The starting design is an antibody Fv that sits across the helices and loops of a phage gp6-like head-tail connector protein from Bacillaceae.

Target: MLEKLKNYLRVTWDDENEDLDQILKRGKDYLNEIAGVELDFEKDSLAIQLLLDFGRYVYNNSFELFEANFESQLLRLSLREGLKEHAENE

Starting design: VH: QVQLQESGAEVMKPGASVKISCKATGYTSDDDLAEWVKQRPGHGLEWIGEILLEYGLTYYNEKFKGKATFTADTSSNTAYMQLSSLTSEDSAVYYCARFHKAKDYWGQGTTLTVSS VL: DIELTQSPATLSVTPGDSVSLSCRASQSINRRLHWYQQKSHESPRLLIKYASTLESGIPSRFSGSGSGTDFTLSINSVETEDFGMYFCQQIFLPPLTFGGGTKLEIK

Numbering runs sequentially along each chain. Acidic heavy-chain residues pair with the target's K4, R10 and R56, while the light chain rests against its W13, Y57, Y59 and N60. All structures and binding effects here are computed, not measured. Each round tries two replacements on the baseline, the best design so far.

Round 1 changes heavy-chain E to D at position 50 and F to Y at position 99. E50 forms salt bridges with target R10 and R56, and F99 lies against R10. Predicted affinity decreases, and no reliable pose emerges. A shorter acid may struggle to reach the arginines, though either replacement could be responsible.

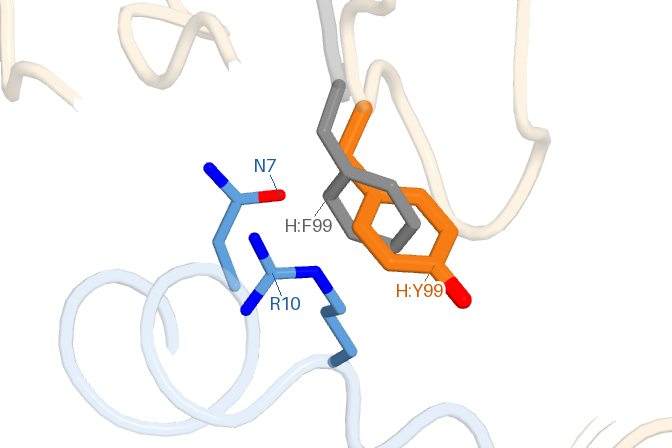
Heavy-chain F to Y at position 99 near target N7 and R10, with the old side chain gray, the new orange and the target blue. Throughout, dashed lines are the polar contacts of just the one model drawn; the text goes by what most predictions agree on, which may be fewer bonds.

Round 2 pairs heavy-chain L to A at position 33 with light-chain L to F at position 93. The first leucine grazes target R10; the second contacts target Y57. Modelled binding moves downward, with no dependable structure to explain why.

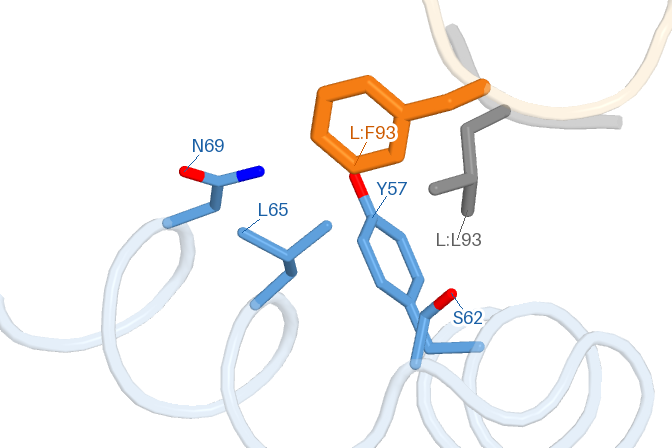
Light-chain L to F at position 93, overlaid on the earlier pose near target Y57 and S62.

Round 3 changes heavy-chain D to N at position 31 and F to I at position 99. D31 pairs with target K4 and bonds to N7, while F99 touches target R10. The prediction is stronger binding, making this the baseline. N31 trades the salt bridge for packing, and the backbones of heavy-chain I99, K101 and A102 gain hydrogen bonds to target N7. Removing the ring may let that loop settle closer.

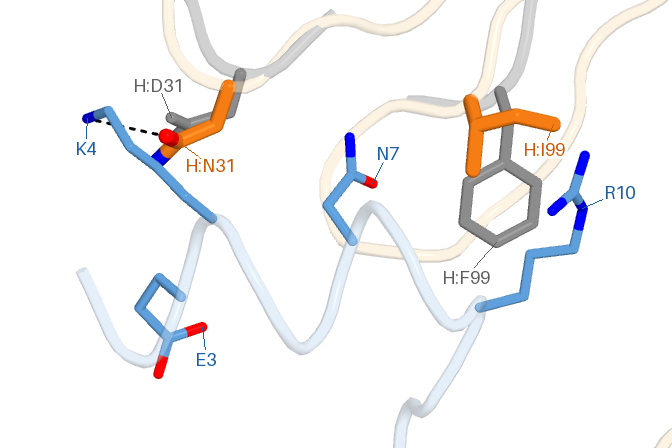
Heavy-chain D to N at position 31 and F to I at position 99, with target K4, N7 and R10.

Round 4 tries heavy-chain L to Y at position 57 and light-chain P to S at position 94. The leucine touches target S45, I48 and Q49, the proline target R56. Predicted affinity drops sharply, and the pose becomes uncertain. Crowding by tyrosine or a looser loop without proline could contribute.

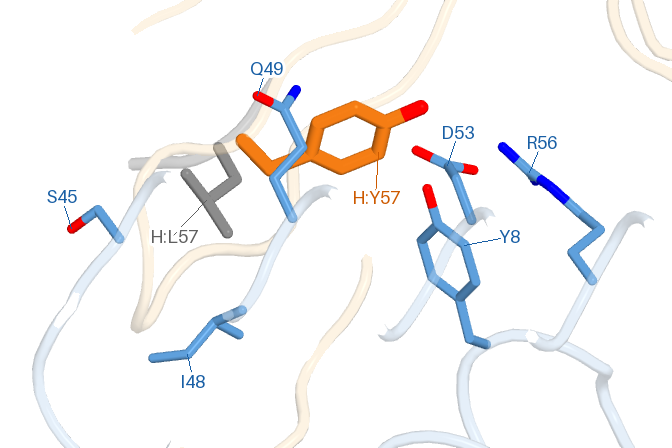
Heavy-chain L to Y at position 57, overlaid on the earlier pose near target S45, I48 and Q49.

Round 5 changes light-chain R to K at position 32 and P to T at position 94. The arginine contacts target Y59 and N60, the proline target R56. Modelled binding falls far below the baseline, without a trustworthy pose. Charge is conserved, so shape or hydrogen bonding probably matters.

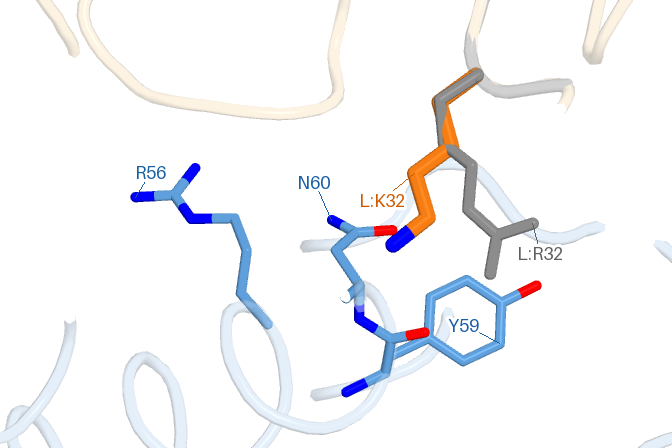
Light-chain R to K at position 32, overlaid on the earlier pose near target Y59 and N60.

Round 6 combines heavy-chain A to P at position 102 with light-chain L to H at position 93. The alanine touches target R10 and T12 and bonds through its backbone to N7; the leucine meets target Y57. The prediction is much weaker binding, with no clear placement. Proline lacks a backbone NH and might disrupt the bonding to N7.

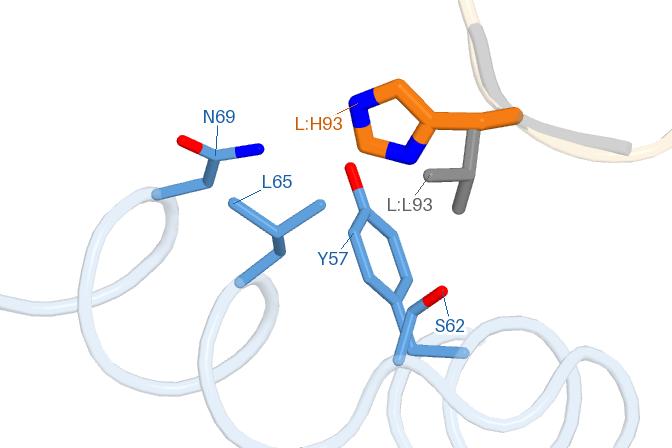
Light-chain L to H at position 93, overlaid on the earlier pose near target Y57 and S62.

Round 7 changes heavy-chain Y to F at position 55 and I to V at position 99. Y55 rests on target K4 and I48, and I99 contacts target N7 and R10. Predicted affinity holds about level, and the baseline stays. Those contacts survive and F55 also touches target E42, suggesting the lost hydroxyl and methyl groups are dispensable.

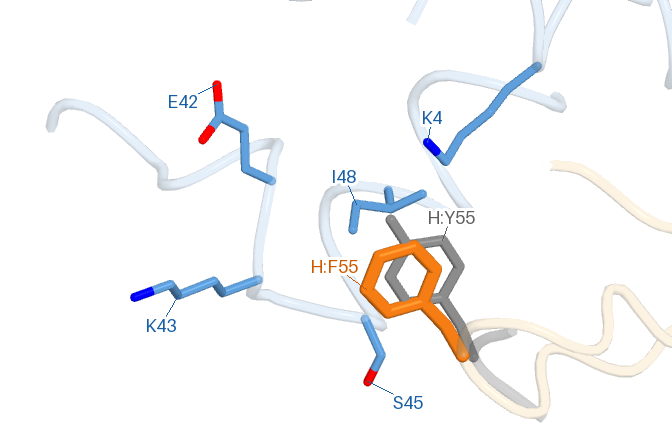
Heavy-chain Y to F at position 55, with target K4, E42 and I48.

Round 8 makes heavy-chain L to I replacements at positions 52 and 57. The first leucine skims target L52; the second meets target S45, I48 and Q49. Modelled binding moves upward, and both replacements carry forward. I52 reaches target Y8, while I57 keeps I48 and Q49. Branching nearer the backbone may suit this helical surface.

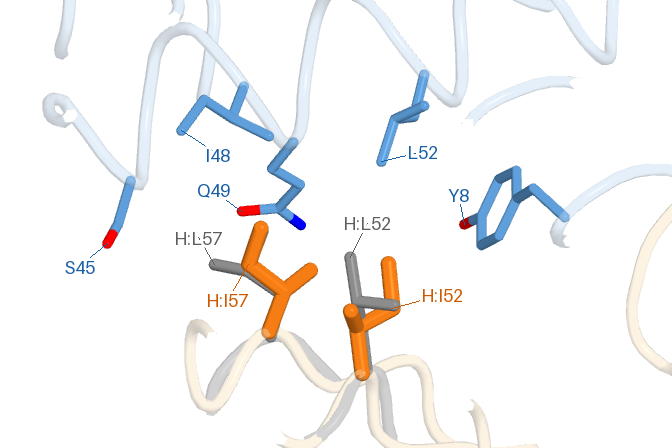
Heavy-chain L to I at positions 52 and 57, with target Y8, I48 and Q49.

Round 9 tries heavy-chain L to F at position 33 and light-chain L to G at position 93. L33 brushes target N7 and R10, and L93 lies against target Y57 and S62. The prediction is a large loss of binding, with no settled pose. The ring may be too bulky, or glycine may give up useful packing.

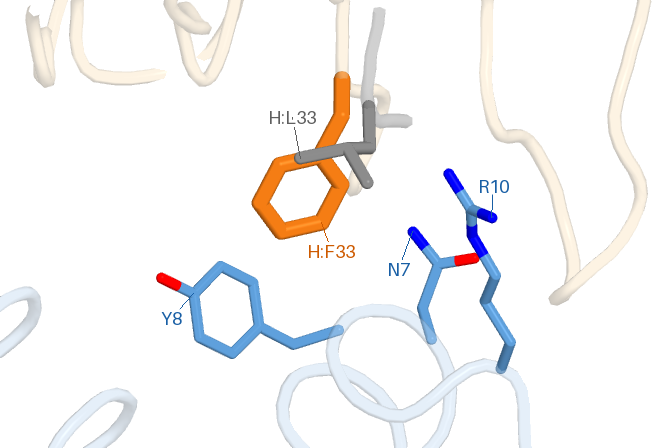
Heavy-chain L to F at position 33, with target N7, Y8 and R10.

Round 10 pairs heavy-chain I to W at position 99 with light-chain F to L at position 92. I99 contacts target N7 and R10, and F92 target N60. Predicted affinity decreases. Both positions keep their partners, but heavy-chain K101 and A102 lose their backbone bonds to N7, perhaps because tryptophan displaces the loop.

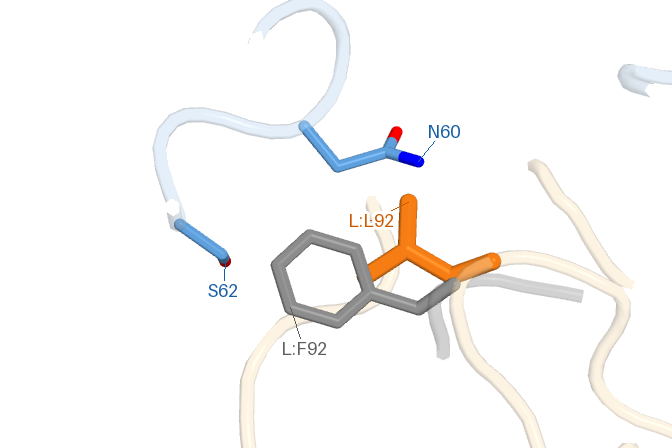
Light-chain F to L at position 92, with target N60 and S62.

Round 11 changes heavy-chain Y to H at position 55 and light-chain Y to R at position 50. Y55 covers target K4 and I48; Y50 touches target W13 and bonds to the backbone of L9. Modelled binding moves downward. H55 adds a hydrogen bond to K4, and R50 pairs with target D15 and E16, but bonds to target L9, E3 and N7 are lost. The new polar contacts apparently cannot compensate.

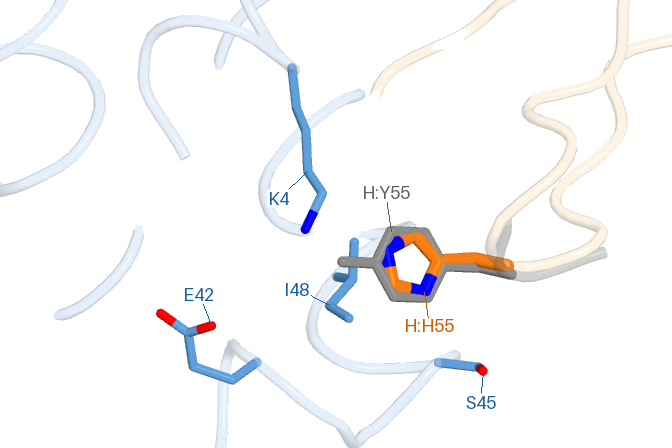
Heavy-chain Y to H at position 55, with target K4 and I48.

Round 12 tries heavy-chain I to L at position 52 and light-chain P to I at position 94. The outgoing residues touch target Y8 and R56, respectively. The prediction is far weaker binding, with an unresolved pose. Earlier baselines tolerate this leucine, so losing proline is the likelier cause.

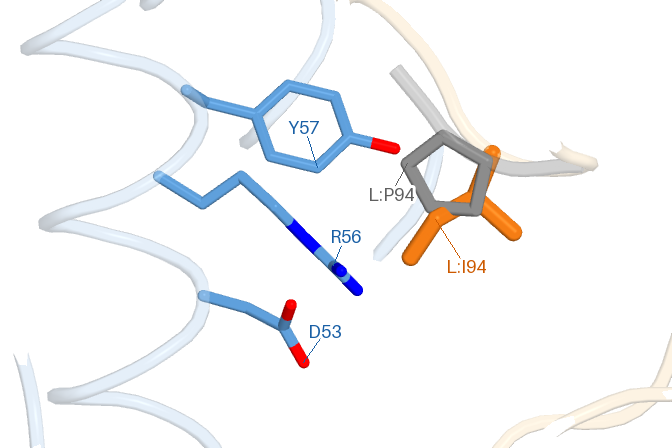
Light-chain P to I at position 94, overlaid on the earlier pose near target R56 and Y57.

Round 13 combines heavy-chain L to I at position 33 with light-chain T to R at position 53. L33 only grazes target N7 and R10, and T53 has no lasting contact. Predicted affinity increases greatly, giving a new baseline. I33 nestles against target N7 and Y8, while R53 lies on target W13 and forms a salt bridge with D15. Heavy-chain Y59 gains hydrogen bonds to target Y8 and D53, although the salt bridges to target K4 and R56 go, as does heavy-chain I52's contact with Y8. Arginine's flat, charged tip suits an aromatic ring beside an acid, but either replacement may drive the gain.

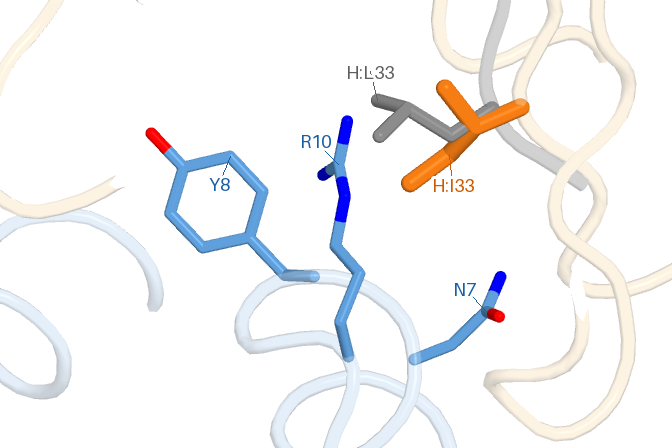
Heavy-chain L to I at position 33, with target N7, Y8 and R10.

Round 14 changes light-chain Y to F at position 50 and F to Y at position 92. Y50 bonds to target L9's backbone and touches V11, W13 and Y59; F92 contacts target N60. Modelled binding falls steeply. Y92 adds a bond to N60, but F50 touches only target R10 and W13, and heavy-chain Y59 loses its new bonds. The missing hydroxyl at position 50 is a plausible cause.

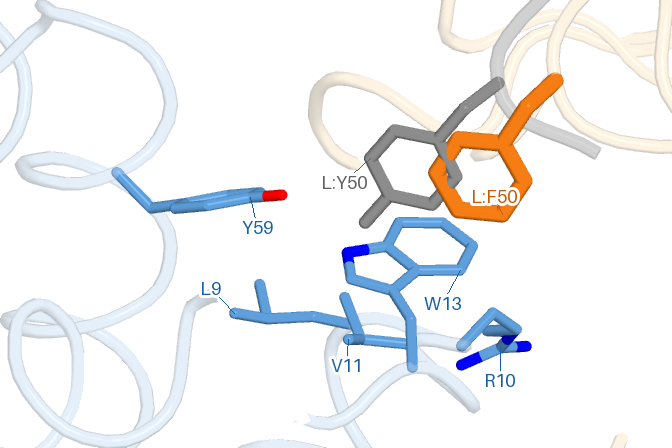
Light-chain Y to F at position 50, with target L9, R10 and W13.

Round 15 changes heavy-chain N to G at position 31 and A to G at position 102. N31 contacts target E3, K4 and N7; A102 contacts target N7 and R10 through T12. The prediction is little change, so the baseline stays. Both glycines keep backbone bonds to N7, which may matter more than the side chains. Elsewhere, a salt bridge to target K4 returns as the one to D15 disappears.

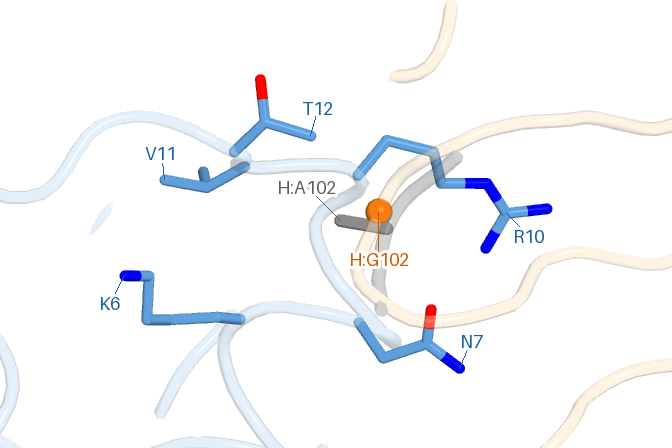
Heavy-chain A to G at position 102, with target N7, R10, V11 and T12.

Round 16 tries heavy-chain T to S at position 28 and Y to D at position 55. T28 has no stable partner, while Y55 covers target K4 and I48. Predicted affinity decreases sharply. S28 stays uninvolved; D55 pairs with K4 but leaves I48, and heavy-chain Y59 loses its bonds. Charge seems a poor substitute for a ring here.

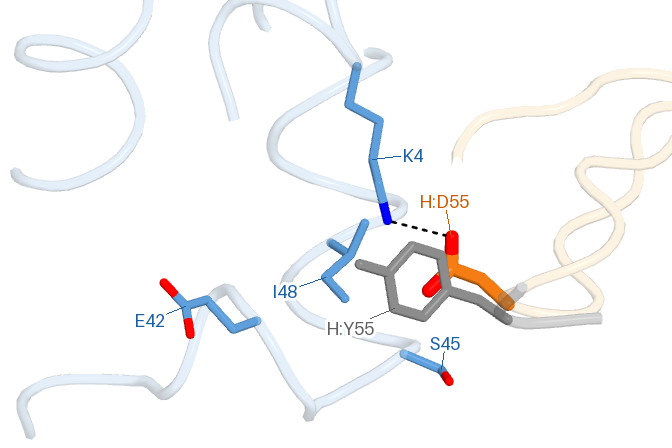
Heavy-chain Y to D at position 55, with target K4 and I48.

Round 17 changes light-chain R to D at position 32 and L to R at position 96. R32 bonds to target Y59 and N60, and L96 skims target R10 and R56. Modelled binding moves far downward. D32 keeps only N60, and R96 sits close to both target arginines, probably repelling them.

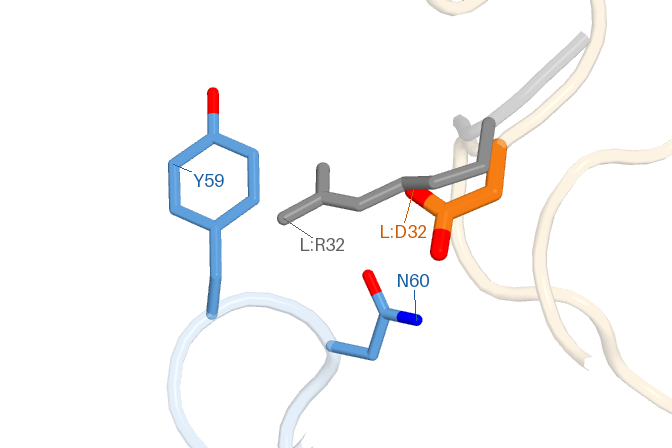
Light-chain R to D at position 32, with target Y59 and N60.

The best design overall comes from round 13, with a confidently modelled interface and far stronger predicted binding than the start. It carries heavy-chain N31, I33, I52, I57 and I99, plus light-chain R53.

Final design: VH: QVQLQESGAEVMKPGASVKISCKATGYTSDNDIAEWVKQRPGHGLEWIGEIILEYGITYYNEKFKGKATFTADTSSNTAYMQLSSLTSEDSAVYYCARIHKAKDYWGQGTTLTVSS VL: DIELTQSPATLSVTPGDSVSLSCRASQSINRRLHWYQQKSHESPRLLIKYASRLESGIPSRFSGSGSGTDFTLSINSVETEDFGMYFCQQIFLPPLTFGGGTKLEIK

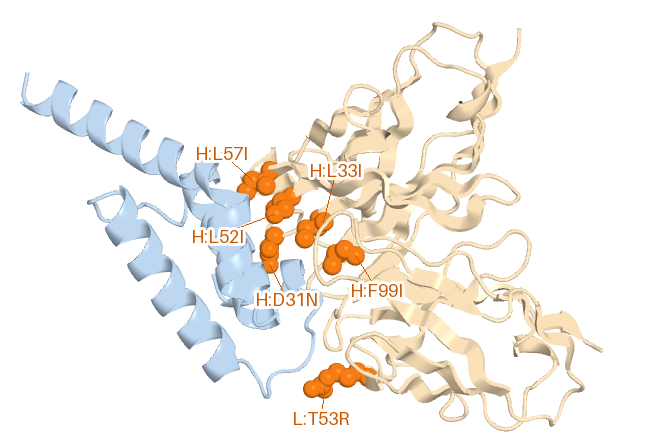
The final complex, target pale blue and binder pale orange, with side chains that differ from the start as orange spheres.

Because replacements come in pairs, the preferences at single positions are inferences. On the heavy chain, the predictions favor acidic E35 and E50 at target R10, a loop at 99 to 102 whose backbone bonds to target N7, and tyrosine at 59 facing target Y8 and D53. They favor compact, branched hydrophobic residues at heavy-chain 33, 52, 57 and 99, and tyrosine or phenylalanine at 55. On the light chain, they favor Y50 and R53 around target W13, R32 and F92 at target N60, and L93 and P94 against target Y57 and R56.

The predictions discourage bulky rings at heavy-chain 33, 57 and 99, an acid at heavy-chain 55, losing light-chain Y50, L93 or P94, and adding positive charge beside target R10 and R56. Throughout, close fit and preserved hydrogen bonds appear to count for more than extra salt bridges.